The binder covered a surface of loops, a helical stretch and exposed strand residues on a DUF6194 domain-containing protein from Actinomycetes. Aromatic rings and prolines shared this surface with a few charged side chains. All structures here were computer models, and binding effects were predicted by scoring them rather than measured.

Target sequence: MSIDDVLATLRGFEGVLELAPAEGSGFPELAWGDHFFYHSPSGVVPERTQPYATIVTKDYPGEPSSDLDRPGRYRVNVHVGRTAGELVESTDRTATDVLLAHPVYGGWVSVVNPGEHTRAVLEELLARAHAAAAPRA

Starting binder: GKNLFNLSPEEIEKIRKKYPEIMDEELEIVRKYLDKKYPNLSPEELKEKERQYLSFFIHFHGLTVDN

A model of the two together, with the target as the first chain:
């Protein structure tokens, strides 16, 4: 499973909004090359709502490393809520294609370079996070 | 609306009052990172980048949502 496959899954959700800061943009340099996904049918980035999923391509300061500075590595993060701890498969934050705890906060799980093992569960978790993030009418 | 990475100083102060320990930790992380990444910024430039990076981390941590 490639990053393009993950992006295609997320971009296929009805009402999804992708914020993907480009290199040289006015966004913080730390965010360049990363992807942030919201459920926002209006197309406006919500001011006070977290993204329900992110894809990060580098280790962030102040967090345990996922070895993301190596070429080709990326981490998919998805909000799952109170069941996050039940989903975690490993304590090795650098392991690929397994469900990990998010390195910083609870209620989220992560997958470094998803593959055959996590493909189905990750797609299900992303779909559930998208549905749960729907704005109130 | 404002860019999600551009909270006002008033909004940041409200979050700091609600989550003082987390925000003190984040501010130290941000300052250390910016001092290393951008060693030649003026005080005004550094203050502005600090606000922008705090806004980014506040959003990422969900500190502005109810829970």

The binder's third helix supplied most of the interface, reaching from Pro28 to Tyr105 on the target. Its second helix met target Glu29, Pro61 and Gly62, and its N-terminal loop lay against target Phe27, Pro28 and Val45. Each round made substitutions in the parent sequence, the best binder design up to that point.

## Round 1: Phe56Tyr

Phe56Tyr, in the third helix, was predicted to weaken binding greatly. The phenylalanine had nestled among target Pro28, Ala31, Phe36 and Tyr60. An added hydroxyl may have suited this largely nonpolar pocket poorly, but the variant could not be placed reliably on the target.

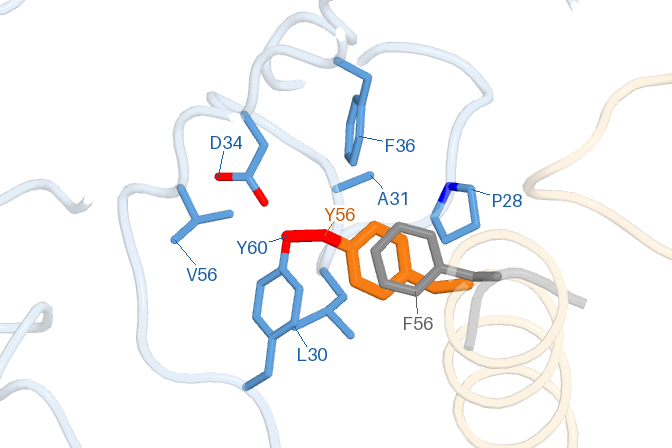
Phe56Tyr, with the old side chain gray, the new one orange and target residues, including Pro28, Phe36 and Tyr60, blue. Here and below, any dashes link polar atoms that lie close in one sampled model; the text counts only contacts that most of the models share.

## Round 2: His59Val

His59Val, a turn further along, came out far behind in the prediction. Histidine had hydrogen-bonded to target Tyr38 and the backbone of target Thr49. Valine's side chain can make neither bond, a plausible cause, although no dependable model of the complex emerged.

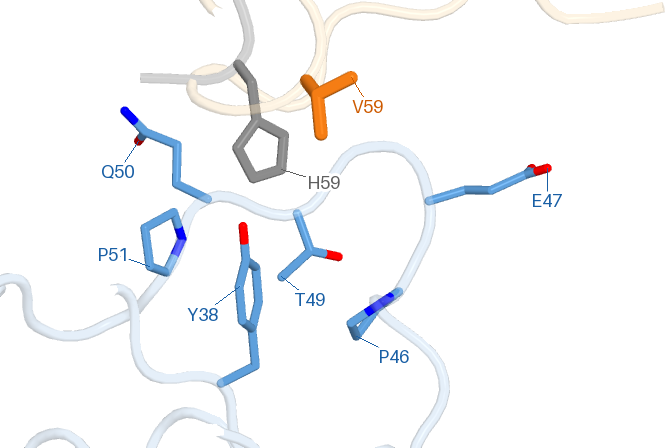
His59Val beside target Tyr38, Glu47 and Thr49.

## Round 3: Ile29Leu + His59Ala

Ile29Leu + His59Ala was far inferior by the score. Ile29, in the binder's second helix, had rested on target Pro61 and Gly62, and alanine removed the hydrogen-bonding ring at position 59. The variant's placement was uncertain, and the two effects could not be separated.

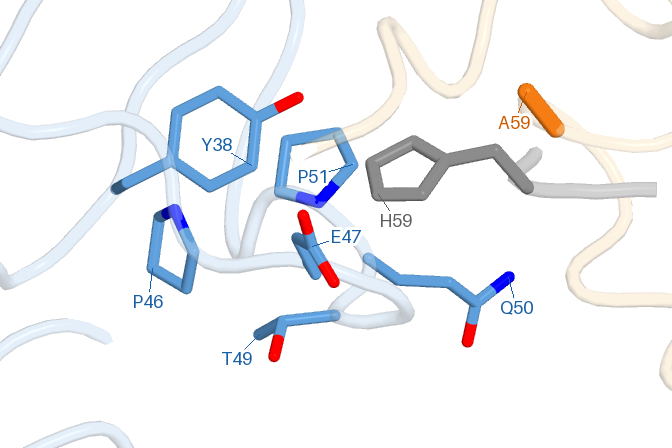
His59Ala with target Tyr38, Thr49 and Pro51.

## Round 4: Phe56Leu + Val65Asn

The predicted effect of Phe56Leu + Val65Asn was negative. Leucine leaned on target Leu30 in place of the ring's usual partners, suggesting an underfilled pocket. In the binder's C-terminal tail, Asn65 only grazed target Arg48, while valine had made no lasting contact.

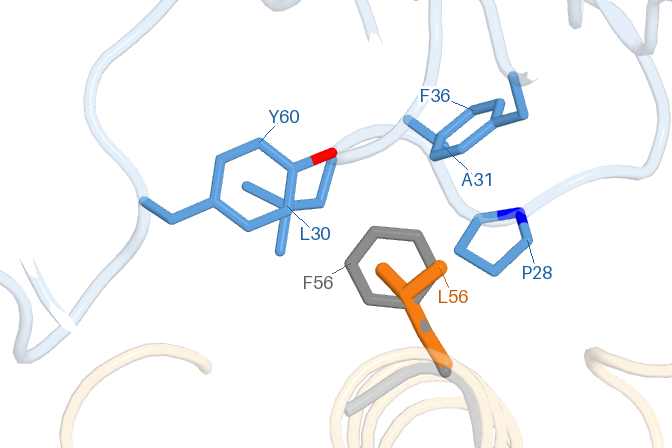
Phe56Leu among target Pro28, Leu30 and Phe36.

## Round 5: Asn3Leu + Gln52Leu

Asn3Leu + Gln52Leu left predicted binding about unchanged and was not kept. Leu3 gave the N-terminal loop a new contact with target Phe27. In the third helix, Leu52 lost glutamine's hydrogen bond to the target's Gly26 backbone and scarcely reached its Pro28. Gain and loss may have cancelled.

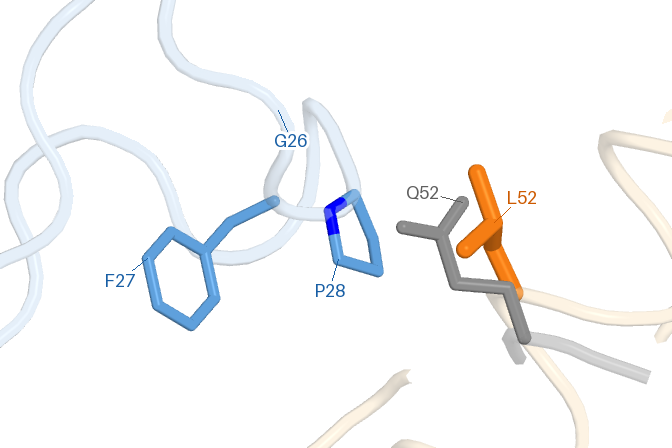
Gln52Leu next to target Gly26, Phe27 and Pro28.

## Round 6: Phe56Gln

The Phe56Gln variant was expected to be a weaker binder. Glutamine merely brushed the pocket, and binder Gln52 and Tyr53 lost hydrogen bonds to the target backbone. A flexible, polar side chain probably seated the helix less well than the ring.

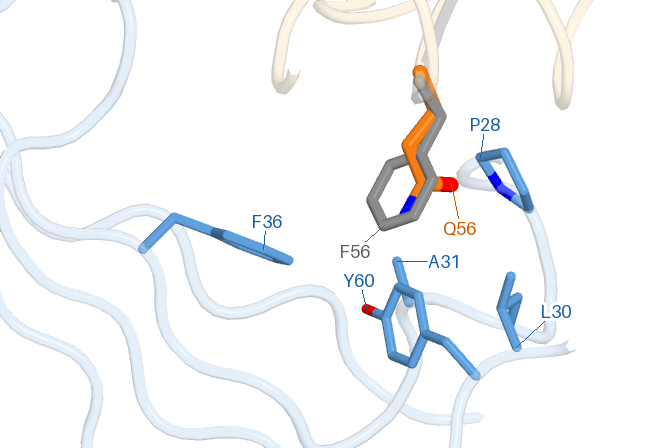
Phe56Gln amid target Pro28, Ala31 and Tyr60.

## Round 7: Leu4Pro + His61Asp

Leu4Pro + His61Asp came out ahead in the prediction and became the parent sequence. Pro4 kept leucine's contact with target Val45, perhaps stiffening the loop, and neighboring Phe5 reached target Leu19. In the third helix, Asp61 hydrogen-bonded to target Tyr105, which histidine had only rested against. Binder Tyr53 gained a bond to the target's Leu30 backbone, while binder Gln52 largely disengaged. Neither substitution could be credited alone.

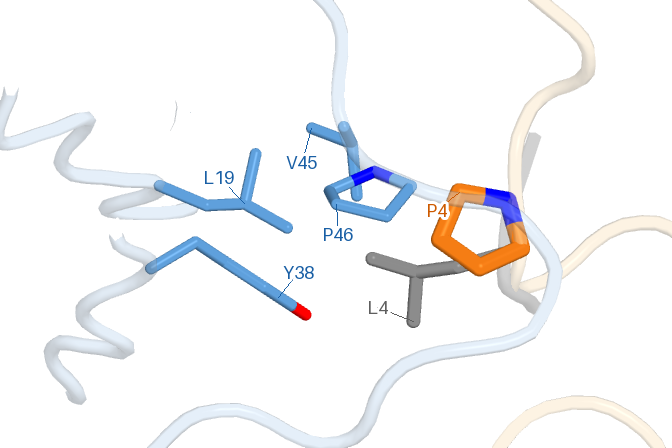
Leu4Pro near target Leu19 and Val45.

## Round 8: Gly1Pro + Phe60Tyr

Gly1Pro + Phe60Tyr was roughly level by the score, so the parent sequence stayed. In the third helix, the new tyrosine retained contact with target Phe36 and Gln50 but traded the target's Pro51 for its Tyr60 and Tyr105, apparently an even exchange. Pro1, replacing an unengaged glycine, only skimmed target Leu19 and Val45.

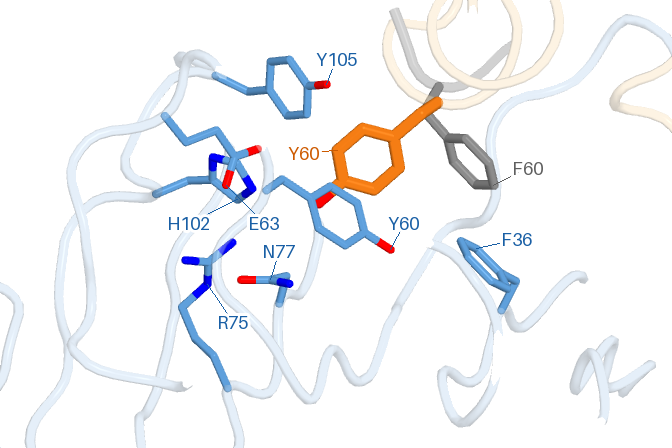
Phe60Tyr with the target's Phe36, Tyr60 and Tyr105.

## Round 9: Tyr38His

Tyr38His, in the loop after the binder's second helix, was predicted to weaken binding. Tyrosine had hydrogen-bonded to target Glu29, which histidine hardly touched. The shorter side chain probably could not reach far enough to make the bond.

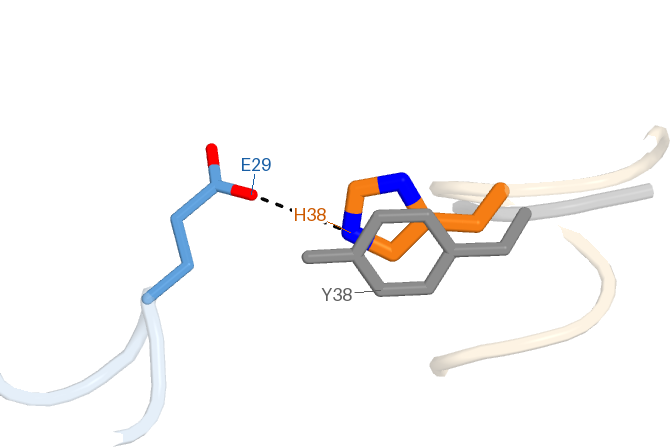
The binder's Tyr38His beside target Glu29.

## Round 10: Tyr33Gln + Gln52Met

Tyr33Gln + Gln52Met had a strongly negative predicted effect. Direct contacts explained little: position 33, in the second helix, still lay on target Pro61, and Met52 met target Pro28 more fully than glutamine had. However, binder Tyr53 lost its bonds to the target backbone and binder Phe56 left Pro28, suggesting that either substitution, or both, had shifted the third helix.

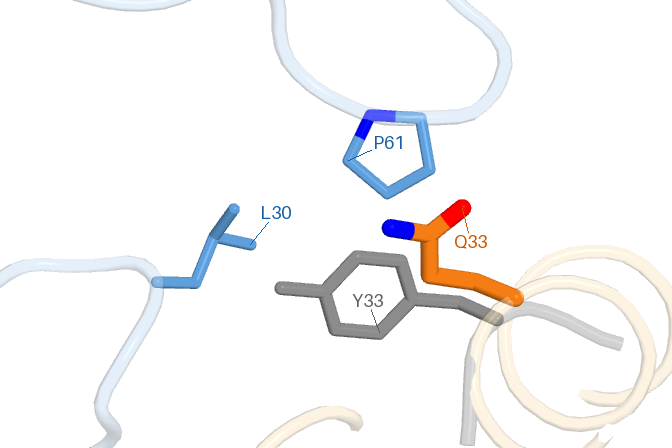
Tyr33Gln alongside target Leu30 and Pro61.

## Round 11: Phe57Asp + Asp66Thr

Phe57Asp + Asp66Thr was inferior by the score. Phe57, in the third helix, had covered target Leu30, whereas aspartate found no stable partner. In the tail, threonine gave up Asp66's salt bridge with target Arg48. Either the hydrophobic or the electrostatic loss could have been responsible.

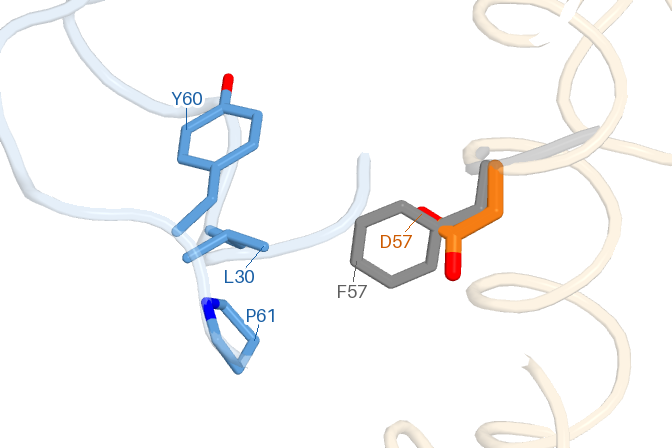
Phe57Asp near target Leu30, Tyr60 and Pro61.

## Round 12: Tyr38Arg + Phe56Asn

With Tyr38Arg + Phe56Asn, the design fell far behind in the prediction. The pair replaced both the tyrosine bonded to target Glu29 and the pocket-filling ring. No trustworthy arrangement was obtained, but the result agreed with earlier substitutions at each position.

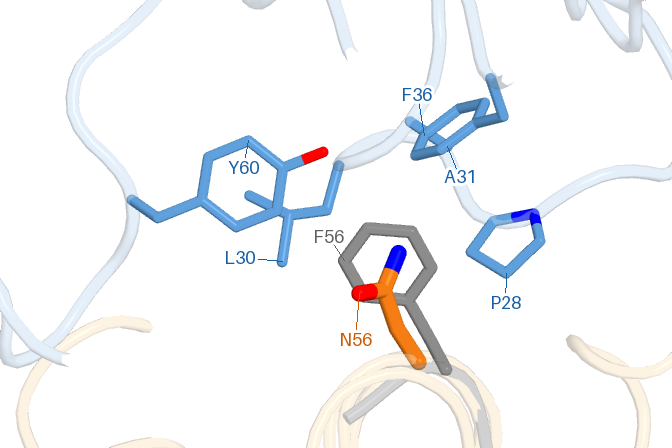
Phe56Asn among target Pro28, Ala31 and Phe36.

## Round 13: Phe60Leu

Phe60Leu was predicted to strengthen binding and joined the parent sequence. Like phenylalanine, leucine sat against target Phe36 and Pro51, with its backbone bonded to target Gln50. The gains lay elsewhere: binder Pro4 reached target Leu19, binder Phe5 reached target Phe36, and binder Glu11 formed a salt bridge with target Arg48. The smaller side chain may have let the binder settle more snugly.

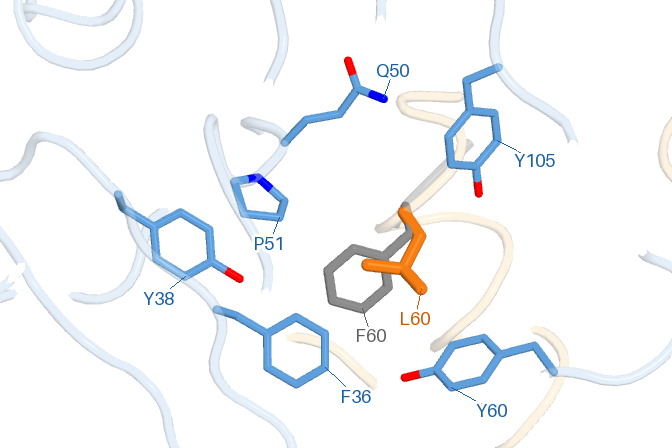
Phe60Leu beside target Phe36, Gln50 and Pro51.

## Round 14: Asn3Asp + Asp61Asn

Asn3Asp + Asp61Asn was expected to give a weaker binder. Position 3 touched target Phe27 before and after. Asn61 stayed against target Tyr105 but lacked Asp61's hydrogen bonds to it and to target Gln50, possibly in part because an amide is a poorer acceptor than a carboxylate. Binder Glu11 and Phe57 also lost contacts, and the new charge at position 3 may have contributed.

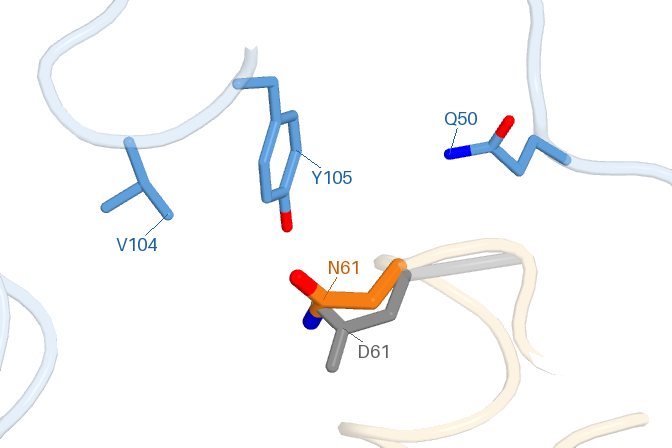
Asp61Asn with target Gln50, Val104 and Tyr105.

## Round 15: Pro9Phe

Pro9Phe, in the first helix, made essentially no difference to the prediction and was not carried forward. Neither residue engaged the target steadily. Binder Glu11 lost its salt bridge with target Arg48, hinting that this bridge mattered little.

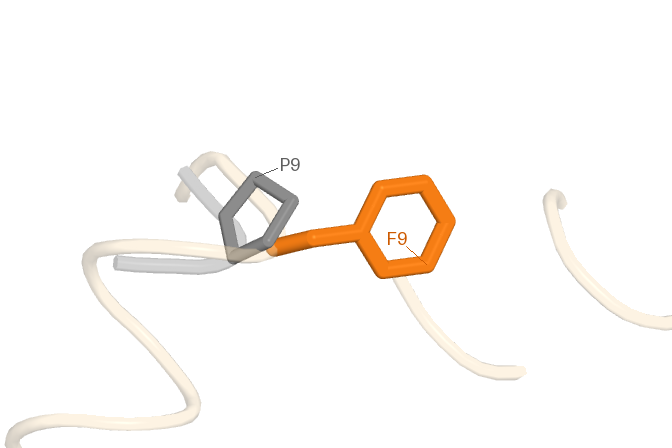
Pro9Phe, with no target residue near enough to draw.

## Round 16: Leu60Phe + Asp66Lys

Leu60Phe + Asp66Lys was predicted to weaken binding sharply. The restored phenylalanine kept leucine's partners, but binder Phe5 left target Phe36 and binder Phe56 left target Leu30. Lysine abolished the tail's salt bridge with target Arg48 and may have been repelled by it. Undoing round 13 probably explained part of the decline, with the charge reversal plausibly adding to it.

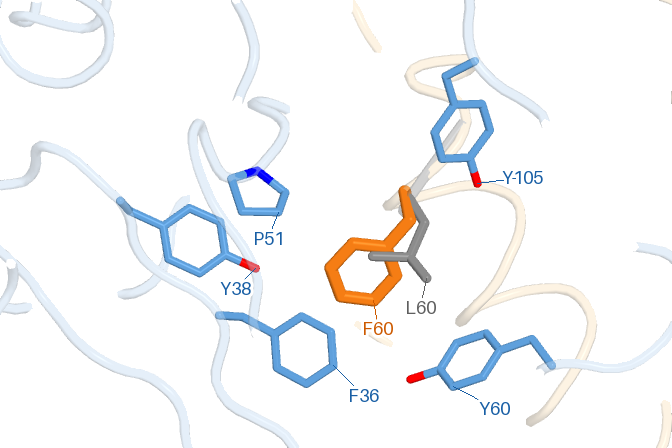
Leu60Phe near target Phe36, Pro51 and Tyr105.

## What the target wanted

The best design, from round 13, carried Leu4Pro + Phe60Leu + His61Asp and was far superior to the starting binder by the score.

Final binder: GKNPFNLSPEEIEKIRKKYPEIMDEELEIVRKYLDKKYPNLSPEELKEKERQYLSFFIHLDGLTVDN

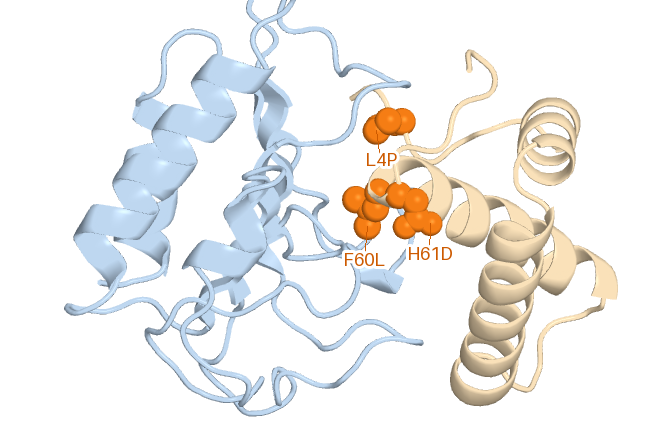
The whole final complex, with the target pale blue, the binder pale orange and the side chains of Leu4Pro + Phe60Leu + His61Asp as orange spheres.

The predictions favored an interface carried by the binder's third helix, with phenylalanine at 56 in the nonpolar pocket, histidine at 59 bonding to target Tyr38, and leucine rather than an aromatic ring at 60. Binder Tyr38 supplied a useful hydrogen bond to target Glu29, and Tyr53, never itself substituted, held the target backbone nearby.

With less certainty, because the evidence came from paired substitutions, they favored proline at binder position 4, a hydrophobic side chain at 57, and aspartates at 61 and 66 facing target Tyr105 and Arg48. They argued against a smaller or more polar residue at 56, a small aliphatic one at 59 and histidine at 38, and probably against a charge at 57 or the removal of either aspartate.